# Side-chain changes in a minibinder against a response regulator receiver protein

A lone tryptophan sits on a strand of the target, a response regulator receiver protein, at a site otherwise built from helices and loops. A 90-residue minibinder was varied against this site, with each round compared with the parent sequence, meaning the best design up to that point. All structures and outcomes were computed, and none was confirmed by experiment.

Target sequence: MKKYDFLILGKNQSILEILIRLVNANENWNAVGFNHEKLAQDYFLENKPDFVLLSSGIEKNIEEEFTEFCLKIHPDVEVIEHFGGGSGLLQSEILDRLYKKGKL

Starting binder sequence: MPQKLVTDLYRNGELISSNEVDAEDFFLEYKEKYPVQFDGSIIILIQRMGDNEFKVEFKMENGIPRVTRTEEIKKGKEDIILRVYNADEQ

A model of the two together, with the target as the first chain:
Amino acid sequence: MKKYDFLILGKNQSILEILIRLVNANENWNAVGFNHEKLAQDYFLENKPDFVLLSSGIEKNIEEEFTEFCLKIHPDVEVIEHFGGGSGLLQSEILDRLYKKGKL
Amino acid sequence: MPQKLVTDLYRNGELISSNEVDAEDFFLEYKEKYPVQFDGSIIILIQRMGDNEFKVEFKMENGIPRVTRTEEIKKGKEDIILRVYNADEQ
Repeated sequence: MKKYDFLILGKNQSILEILIRLVNANENWNAVGFNHEKLAQDYFLENKPDFVLLSSGIEKNIEEEFTEFCLKIHPDVEVIEHFGGGSGLLQSEILDRLYKKGKL
Repeated sequence: MPQKLVTDLYRNGELISSNEVDAEDFFLEYKEKYPVQFDGSIIILIQRMGDNEFKVEFKMENGIPRVTRTEEIKKGKEDIILRVYNADEQ
């Protein structure tokens, strides 16, 4: 089975920890999360993850700048923005993205 | 052992993806936001696979989502079958 790496950026620490736990519950997925964009940028440069998850509550200009940064460095990264709702919605979006890329 | 929710995806009869997660964590955000209302709730998830769409219905029982129905609601160009189920059965 293919393994996928996730970077999660979220300003609310308790929601961030939930998102990390939910992604890591899948044995083929590995998530690391940050509550500061600068730390997330440093991680992204070093690791070039397959997915970037942006939690709800991040200011729009910060989302746009962070997304542009990621795509400049790693054009194939999947950026999932404005995540809300339950963990099932996150898994659903990830699976749809992987299907569209032919990675399933 | 903890219960799992498994999502299997078939394309033209071939299993192309199988993903499992701990069932107790599947709707954790909802459970924490509505702890009193969680058990007995019904949640409907729309799963897309490109042009295909599926409706997956869950009933929350004893802190665990249990799949009660999966229904194809939009048939896309590819022959896709989605199965979602609890792996707590032996």

## Round 1: E24D

Predicted affinity fell with E24D. The binder's E24 lay in a loop and had no steady contact with the target. Aspartate kept the charge on a shorter side chain, yet the variant could not be placed reliably, and the contacts did not explain the loss.

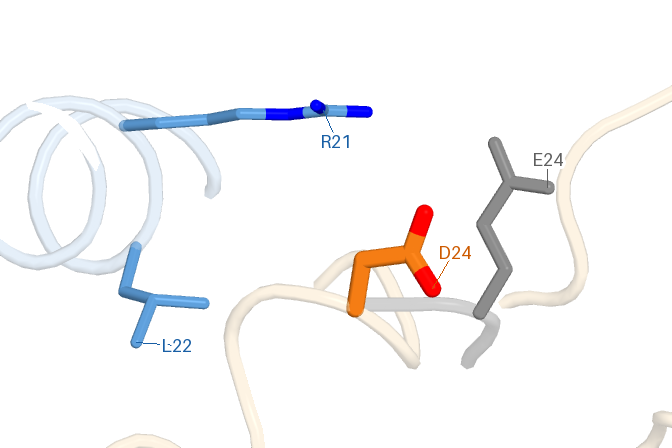
E24D overlaid on the parent pose, with the old side chain in gray, the new one in orange and target residues R21 and L22 in blue. Only one of the repeated predictions is pictured each time, with dashes for its possible hydrogen bonds; the discussion ignores those that don't recur across predictions.

## Round 2: E78D

E78D left predicted affinity about level. Both acids hydrogen-bonded from this binder loop to the target's Y99, and aspartate also rested against it. Elsewhere, hydrogen bonds from binder T7 to target Q91 and from the binder's D25 backbone to target S87 disappeared. The shorter acid evidently still reached its partner, but the change was not kept.

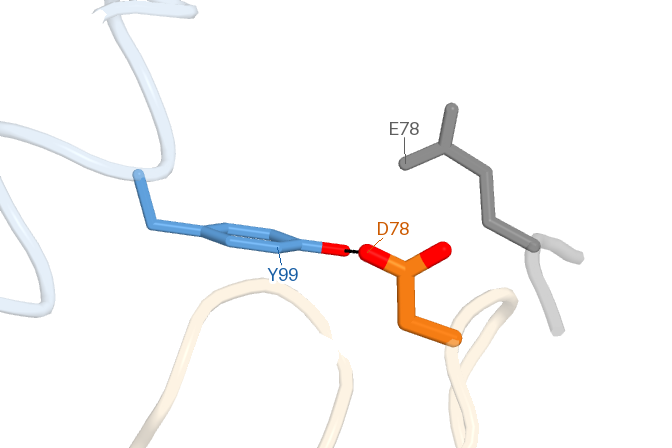
E78D beside the target's Y99.

## Round 3: L9P/F26I

The L9P/F26I variant was a poorer predicted binder. In the parent sequence, L9 on the first strand only grazed target L104, while the loop residue F26 lay against target G88 and formed backbone hydrogen bonds with target S87 and G88. The variant had no dependable pose. Proline lacks the amide hydrogen used in strand pairing and may have disturbed the sheet, though neither change was tested alone.

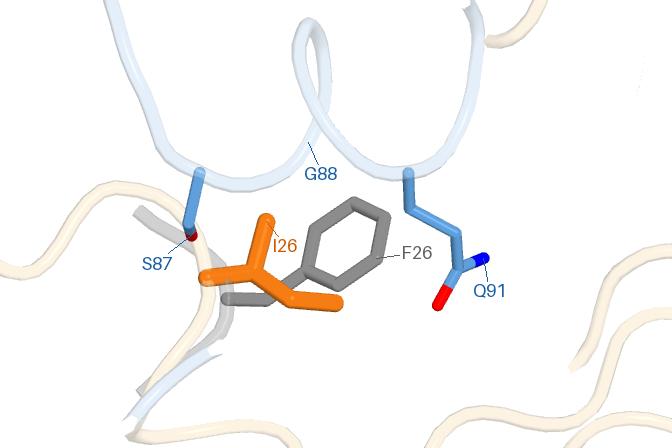
F26I superimposed on the parent pose near target S87, G88 and Q91.

## Round 4: F26M/L45G

With F26M/L45G, predicted affinity fell sharply. L45, on the binder's third strand, had covered target G88 and L89, next to the patch touched by binder F26. No convincing complex emerged. Glycine removes a hydrophobic side chain and loosens a strand, which could account for the loss, but the methionine may have contributed too.

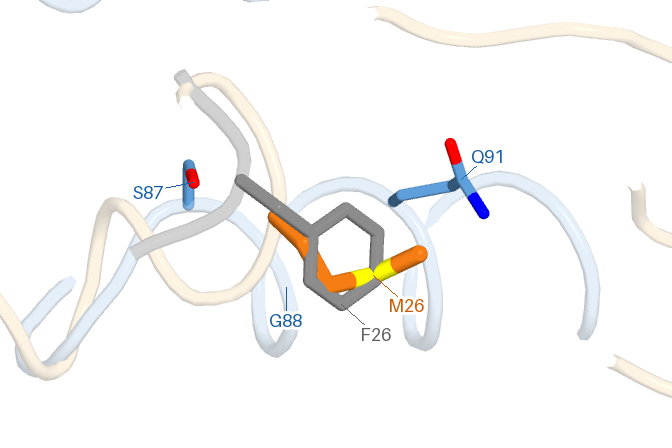
F26M laid onto the parent pose, with target S87, G88 and Q91.

## Round 5: M49I

M49I alone made a much poorer predicted binder. The methionine had reached from the third strand to the target's L95 and Y99, and with isoleucine the binder's placement became uncertain. Both residues are hydrophobic, so shape probably mattered: a flexible, unbranched chain can settle where a shorter, β-branched one cannot.

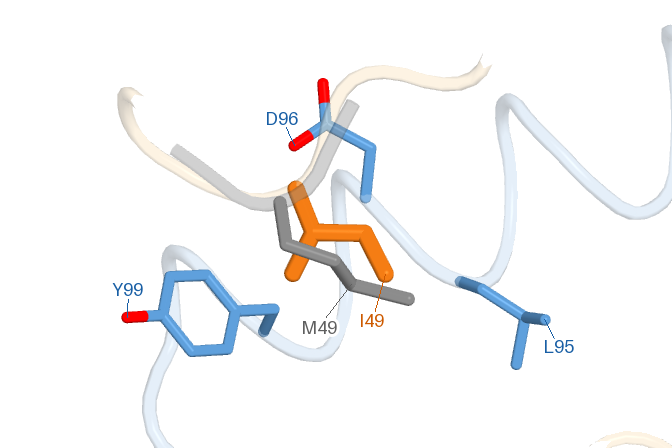
M49I in the parent pose, facing target L95, D96 and Y99.

## Round 6: E32Y/R48K

Predicted affinity fell for E32Y/R48K. On the binder's first helix, E32 had only brushed target I18, whereas tyrosine hydrogen-bonded to target N12 and leaned on both N12 and I15. On the third strand, R48K traded faint contact with target S92 and D96 for equally faint contact with E93.

The binder also shifted. Its L9 met target D96, and its R11 formed a salt bridge with that residue and touched target Y99. However, it lost hydrogen bonds to target Q91 and N26, along with the packing of its L45 against target L89. The new contacts apparently did not repay those losses.

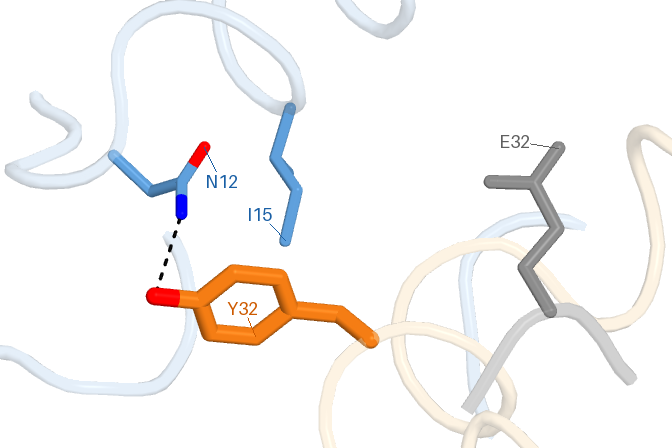
E32Y with target N12 and I15, the parent binder overlaid on the new pose.

## Round 7: Q47F

Q47F made little difference to predicted affinity. From the third strand, glutamine had hydrogen-bonded to both the backbone and side chain of target S92, while phenylalanine kept only the packing. Binder S17 and M49 gained contacts with target L95 and D96, respectively, and binder T7 lost its bond to target Q91. Added packing may have offset the missing polar contacts. The parent sequence retained Q47.

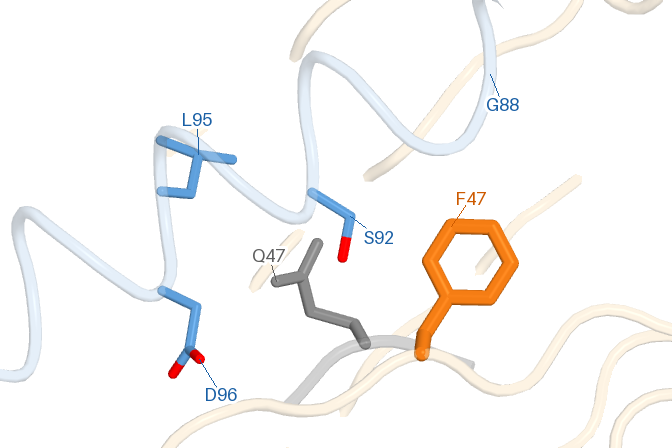
Q47F among target G88, S92, L95 and D96.

## Round 8: E24Y

E24Y gave a poorer predicted binder. An aromatic ring replaced the loop glutamate, which had no regular partner on the target, and no reliable pose resulted. Since aspartate had also done worse, charge alone seemed an unlikely explanation, and the contacts offered no other.

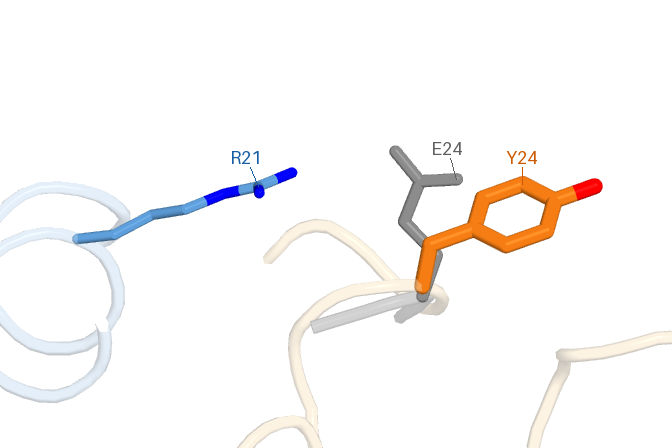
E24Y mapped onto the parent pose near target R21.

## Round 9: S18A/G50K

Pairing S18A with G50K lowered predicted affinity. S18, on the binder's second strand, had no lasting target contact, but the backbone of its loop residue G50 hydrogen-bonded to target D96. The variant could not be positioned with confidence. Glycine allows backbone angles that other residues resist, so lysine may have strained this loop.

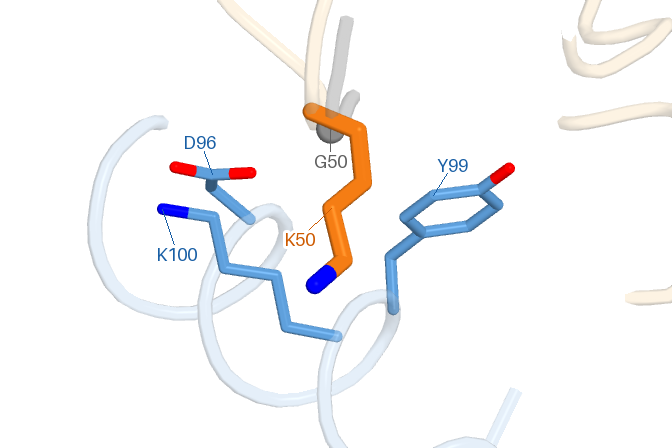
G50K set into the parent pose beside target D96, Y99 and K100.

## Round 10: D25A/F26V

Predicted affinity fell steeply with D25A/F26V. The binder's D25 had formed a salt bridge with target R21 and, like neighboring F26, a backbone hydrogen bond to target S87. Alanine cannot pair with arginine, which suggested one cause, but the pose was unresolved and this round did not separate the two loop changes.

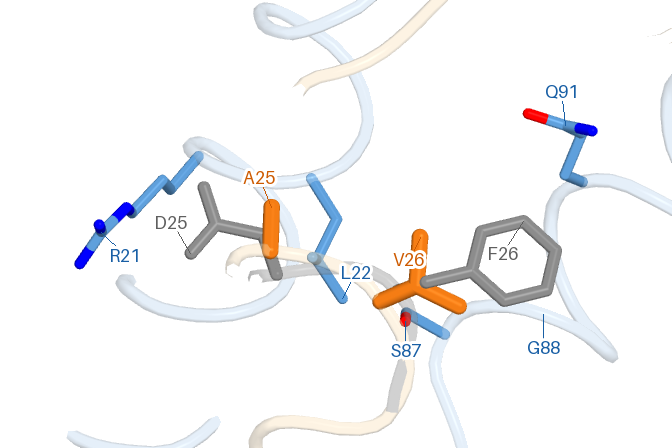
D25A/F26V on the parent pose, with target R21, L22, S87, G88 and Q91.

## Round 11: Q47Y

Q47Y was neither a better nor a poorer predicted binder. The pose shifted, and tyrosine lay against target L89 instead of bonding to S92. Binder T7 and L9 gained packing, while hydrogen bonds to target Q91, N26 and G88 were lost. As with phenylalanine, the exchange appeared roughly even, and it was not carried forward.

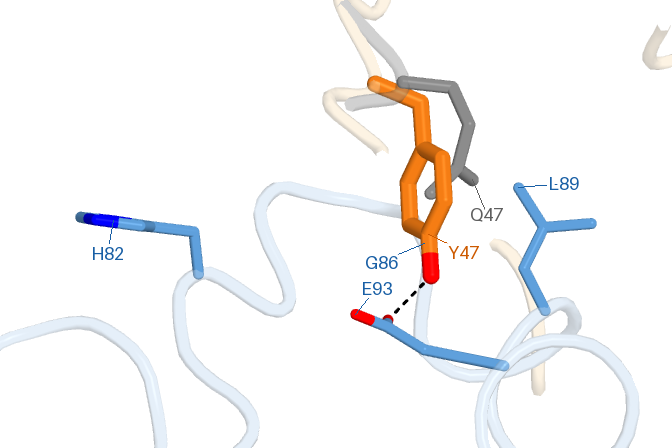
Q47Y near target H82, G86, L89 and E93, with the parent binder fitted to the new pose.

## Round 12: D25P/G50H

A far poorer predicted binder came from D25P/G50H. Proline removed the acid that had paired with target R21, and histidine put a ring where glycine had bonded to target D96. Either change might have distorted its loop, and without a trustworthy pose their effects could not be told apart.

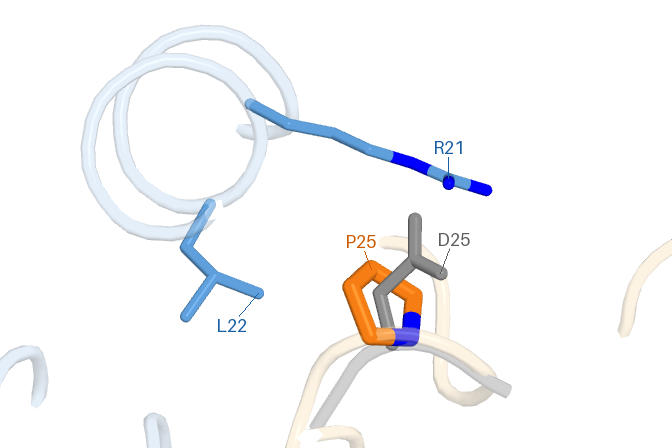
D25P overlaid on the parent pose by target R21 and L22.

## Round 13: G50K

On its own, G50K caused a large fall in predicted affinity. The complex was again uncertain, supporting the inference that the loop needed glycine to present its backbone to target D96. The contacts did not reveal why the fall had been milder alongside S18A.

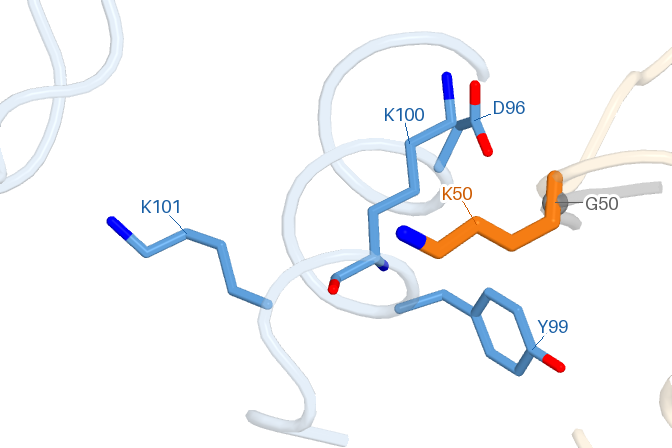
G50K placed in the parent pose near target D96, Y99, K100 and K101.

## Round 14: D25F/Q47D

D25F/Q47D was a much poorer predicted binder. Phenylalanine could not maintain the salt bridge to target R21, and aspartate may have been too short to copy glutamine's bonds to target S92, or unwelcome near the target's acidic D96. No reliable pose was available to check either idea.

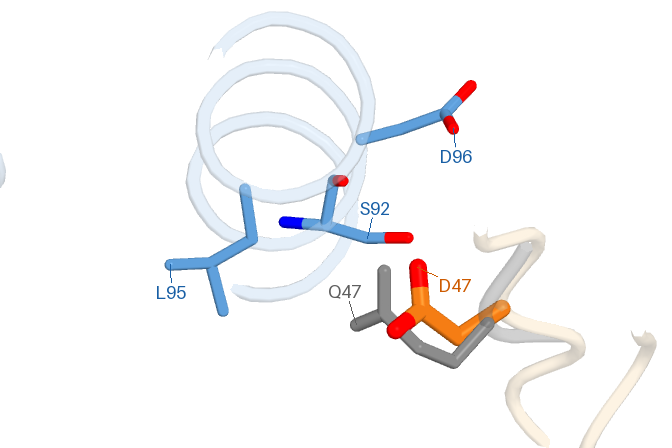
Q47D superimposed on the parent pose with target S92, L95 and D96.

## Round 15: S17Y/Q47S

Predicted affinity rose with S17Y/Q47S. On the second strand, S17 had scarcely reached target L104. Tyrosine instead nestled against the target's W29, Q91 and L95 and hydrogen-bonded to Q91, so its ring and hydroxyl seemed well matched to this partly hydrophobic, partly polar patch.

Binder S47 kept a hydrogen bond to target S92 but gave up glutamine's other contacts. Binder T7 gained packing against target Q91, and binder N19 lost its bond to target N26. Both changes entered the parent sequence.

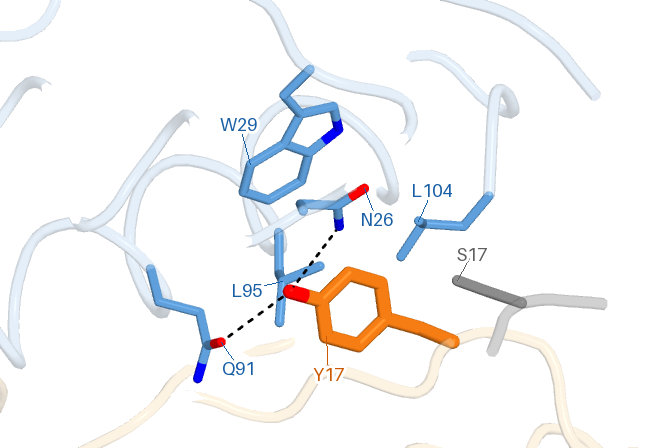
S17Y among target N26, W29, Q91, L95 and L104.

## Round 16: G50I/E78A

G50I/E78A sent predicted affinity far below that of the new parent sequence. Binder G50 had bonded to target D96, and binder E78 had both touched and hydrogen-bonded to target Y99. The variant found no dependable placement. Losing glycine was a plausible cause given G50K, although alanine also removed a polar partner for the target's tyrosine.

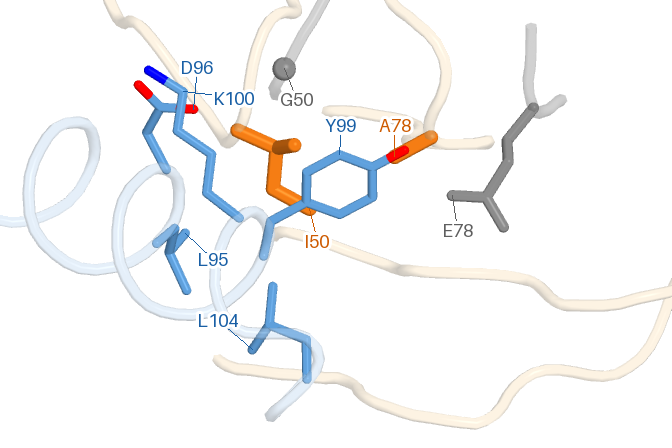
G50I/E78A laid onto the parent pose beside target L95, D96, Y99, K100 and L104.

## Round 17: L28A

L28A produced a far better predicted binder. On the first helix, alanine still touched target I18, as leucine had, and its backbone now hydrogen-bonded to target S87. Nearby, binder D25 gained packing against target L22, the binder's F26 backbone gained a bond to target S87, and binder E32 bonded to target N12. The smaller side chain probably let the helix and preceding loop sit closer to the target. L28A was carried forward.

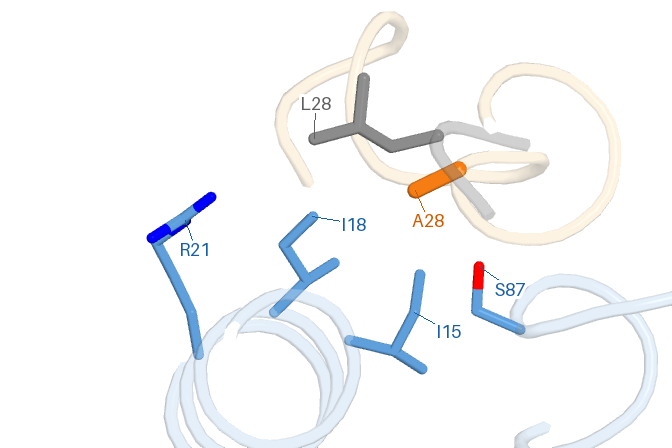
L28A with target I15, I18, R21 and S87.

## Round 18: Y17S

Predicted affinity fell sharply on the reversion Y17S. Serine only skimmed target L95, giving up the ring's packing and its bond to target Q91. Binder T7 also lost its hold on that glutamine. Regained contacts, from binder N19 to target N26 and binder I80 to target Y99, did not compensate. This single change isolated the tyrosine's value and suggested that it had driven the gain in round 15. Y17 stayed.

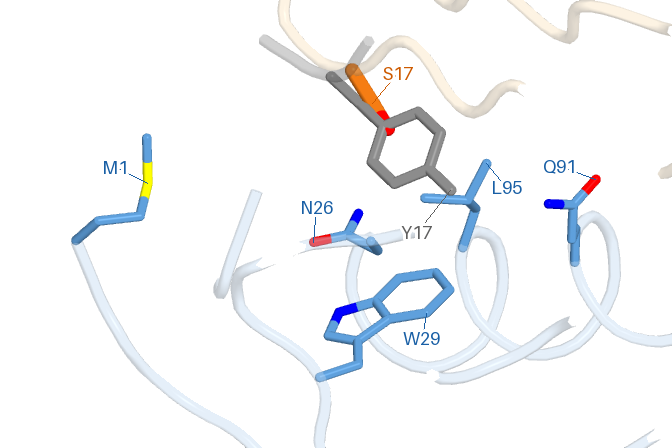
Y17S near target M1, N26, W29, Q91 and L95.

## Round 19: F26V/S47Q

With F26V/S47Q, predicted affinity rose. Valine made only glancing contact with target L22, S87 and G88, losing the backbone bonds seen with phenylalanine. Glutamine recovered its packing against target S92 and its bond to that residue's backbone. Binder L45 and I80 gained packing against target S92 and Y99, respectively, while binder E78 lost its packing there on Y99.

The fuller grip on target S92 may explain the rise, but neither change was isolated. Both were kept. Valine's acceptance here also hinted that D25A had been the costly change in round 10, although the parent sequence differed.

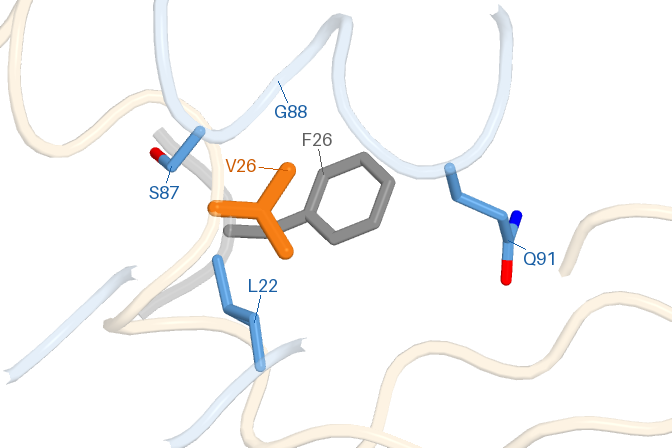
F26V beside target L22, S87, G88 and Q91.

## The resulting design

The best design overall carried S17Y/F26V/L28A, with position 47 back at glutamine. It was a far better predicted binder than the start, and its interface was modelled with confidence.

Final binder sequence: MPQKLVTDLYRNGELIYSNEVDAEDVFAEYKEKYPVQFDGSIIILIQRMGDNEFKVEFKMENGIPRVTRTEEIKKGKEDIILRVYNADEQ

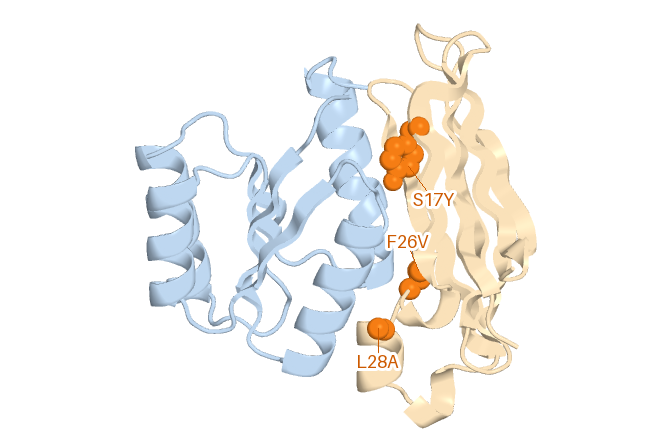
The final complex, with the target in pale blue, the binder in pale orange and the side chains of S17Y/F26V/L28A as orange spheres.

## What this target wants from a binder

The predictions favored tyrosine at binder position 17, against the target's W29, Q91 and L95, and a small alanine at position 28, beside target I18 and S87. Single changes also supported flexible methionine at 49, against target L95 and Y99, and glycine at 50, next to target D96.

Aspartate at binder position 25, paired with target R21, and leucine at 45, against target L89, appeared valuable, though both were changed only in combination. Position 47 accepted aromatic residues, but glutamine bonded most fully to target S92. Either acid served at 78, and 26 did not need a ring in the final design. There, the backbones of binder F27 and A28 bonded to target S87, while binder E29 and E32 supplied hydrogen bonds to target S55 and S56, and N12 and S14, respectively.

The predictions disfavored serine at binder position 17, leucine's bulk at 28, isoleucine at 49 and every tested replacement of G50. Variants that removed D25, put proline or glycine into a strand, or combined E32Y with R48K also fared worse, as did both replacements of E24, despite its lack of a steady target contact.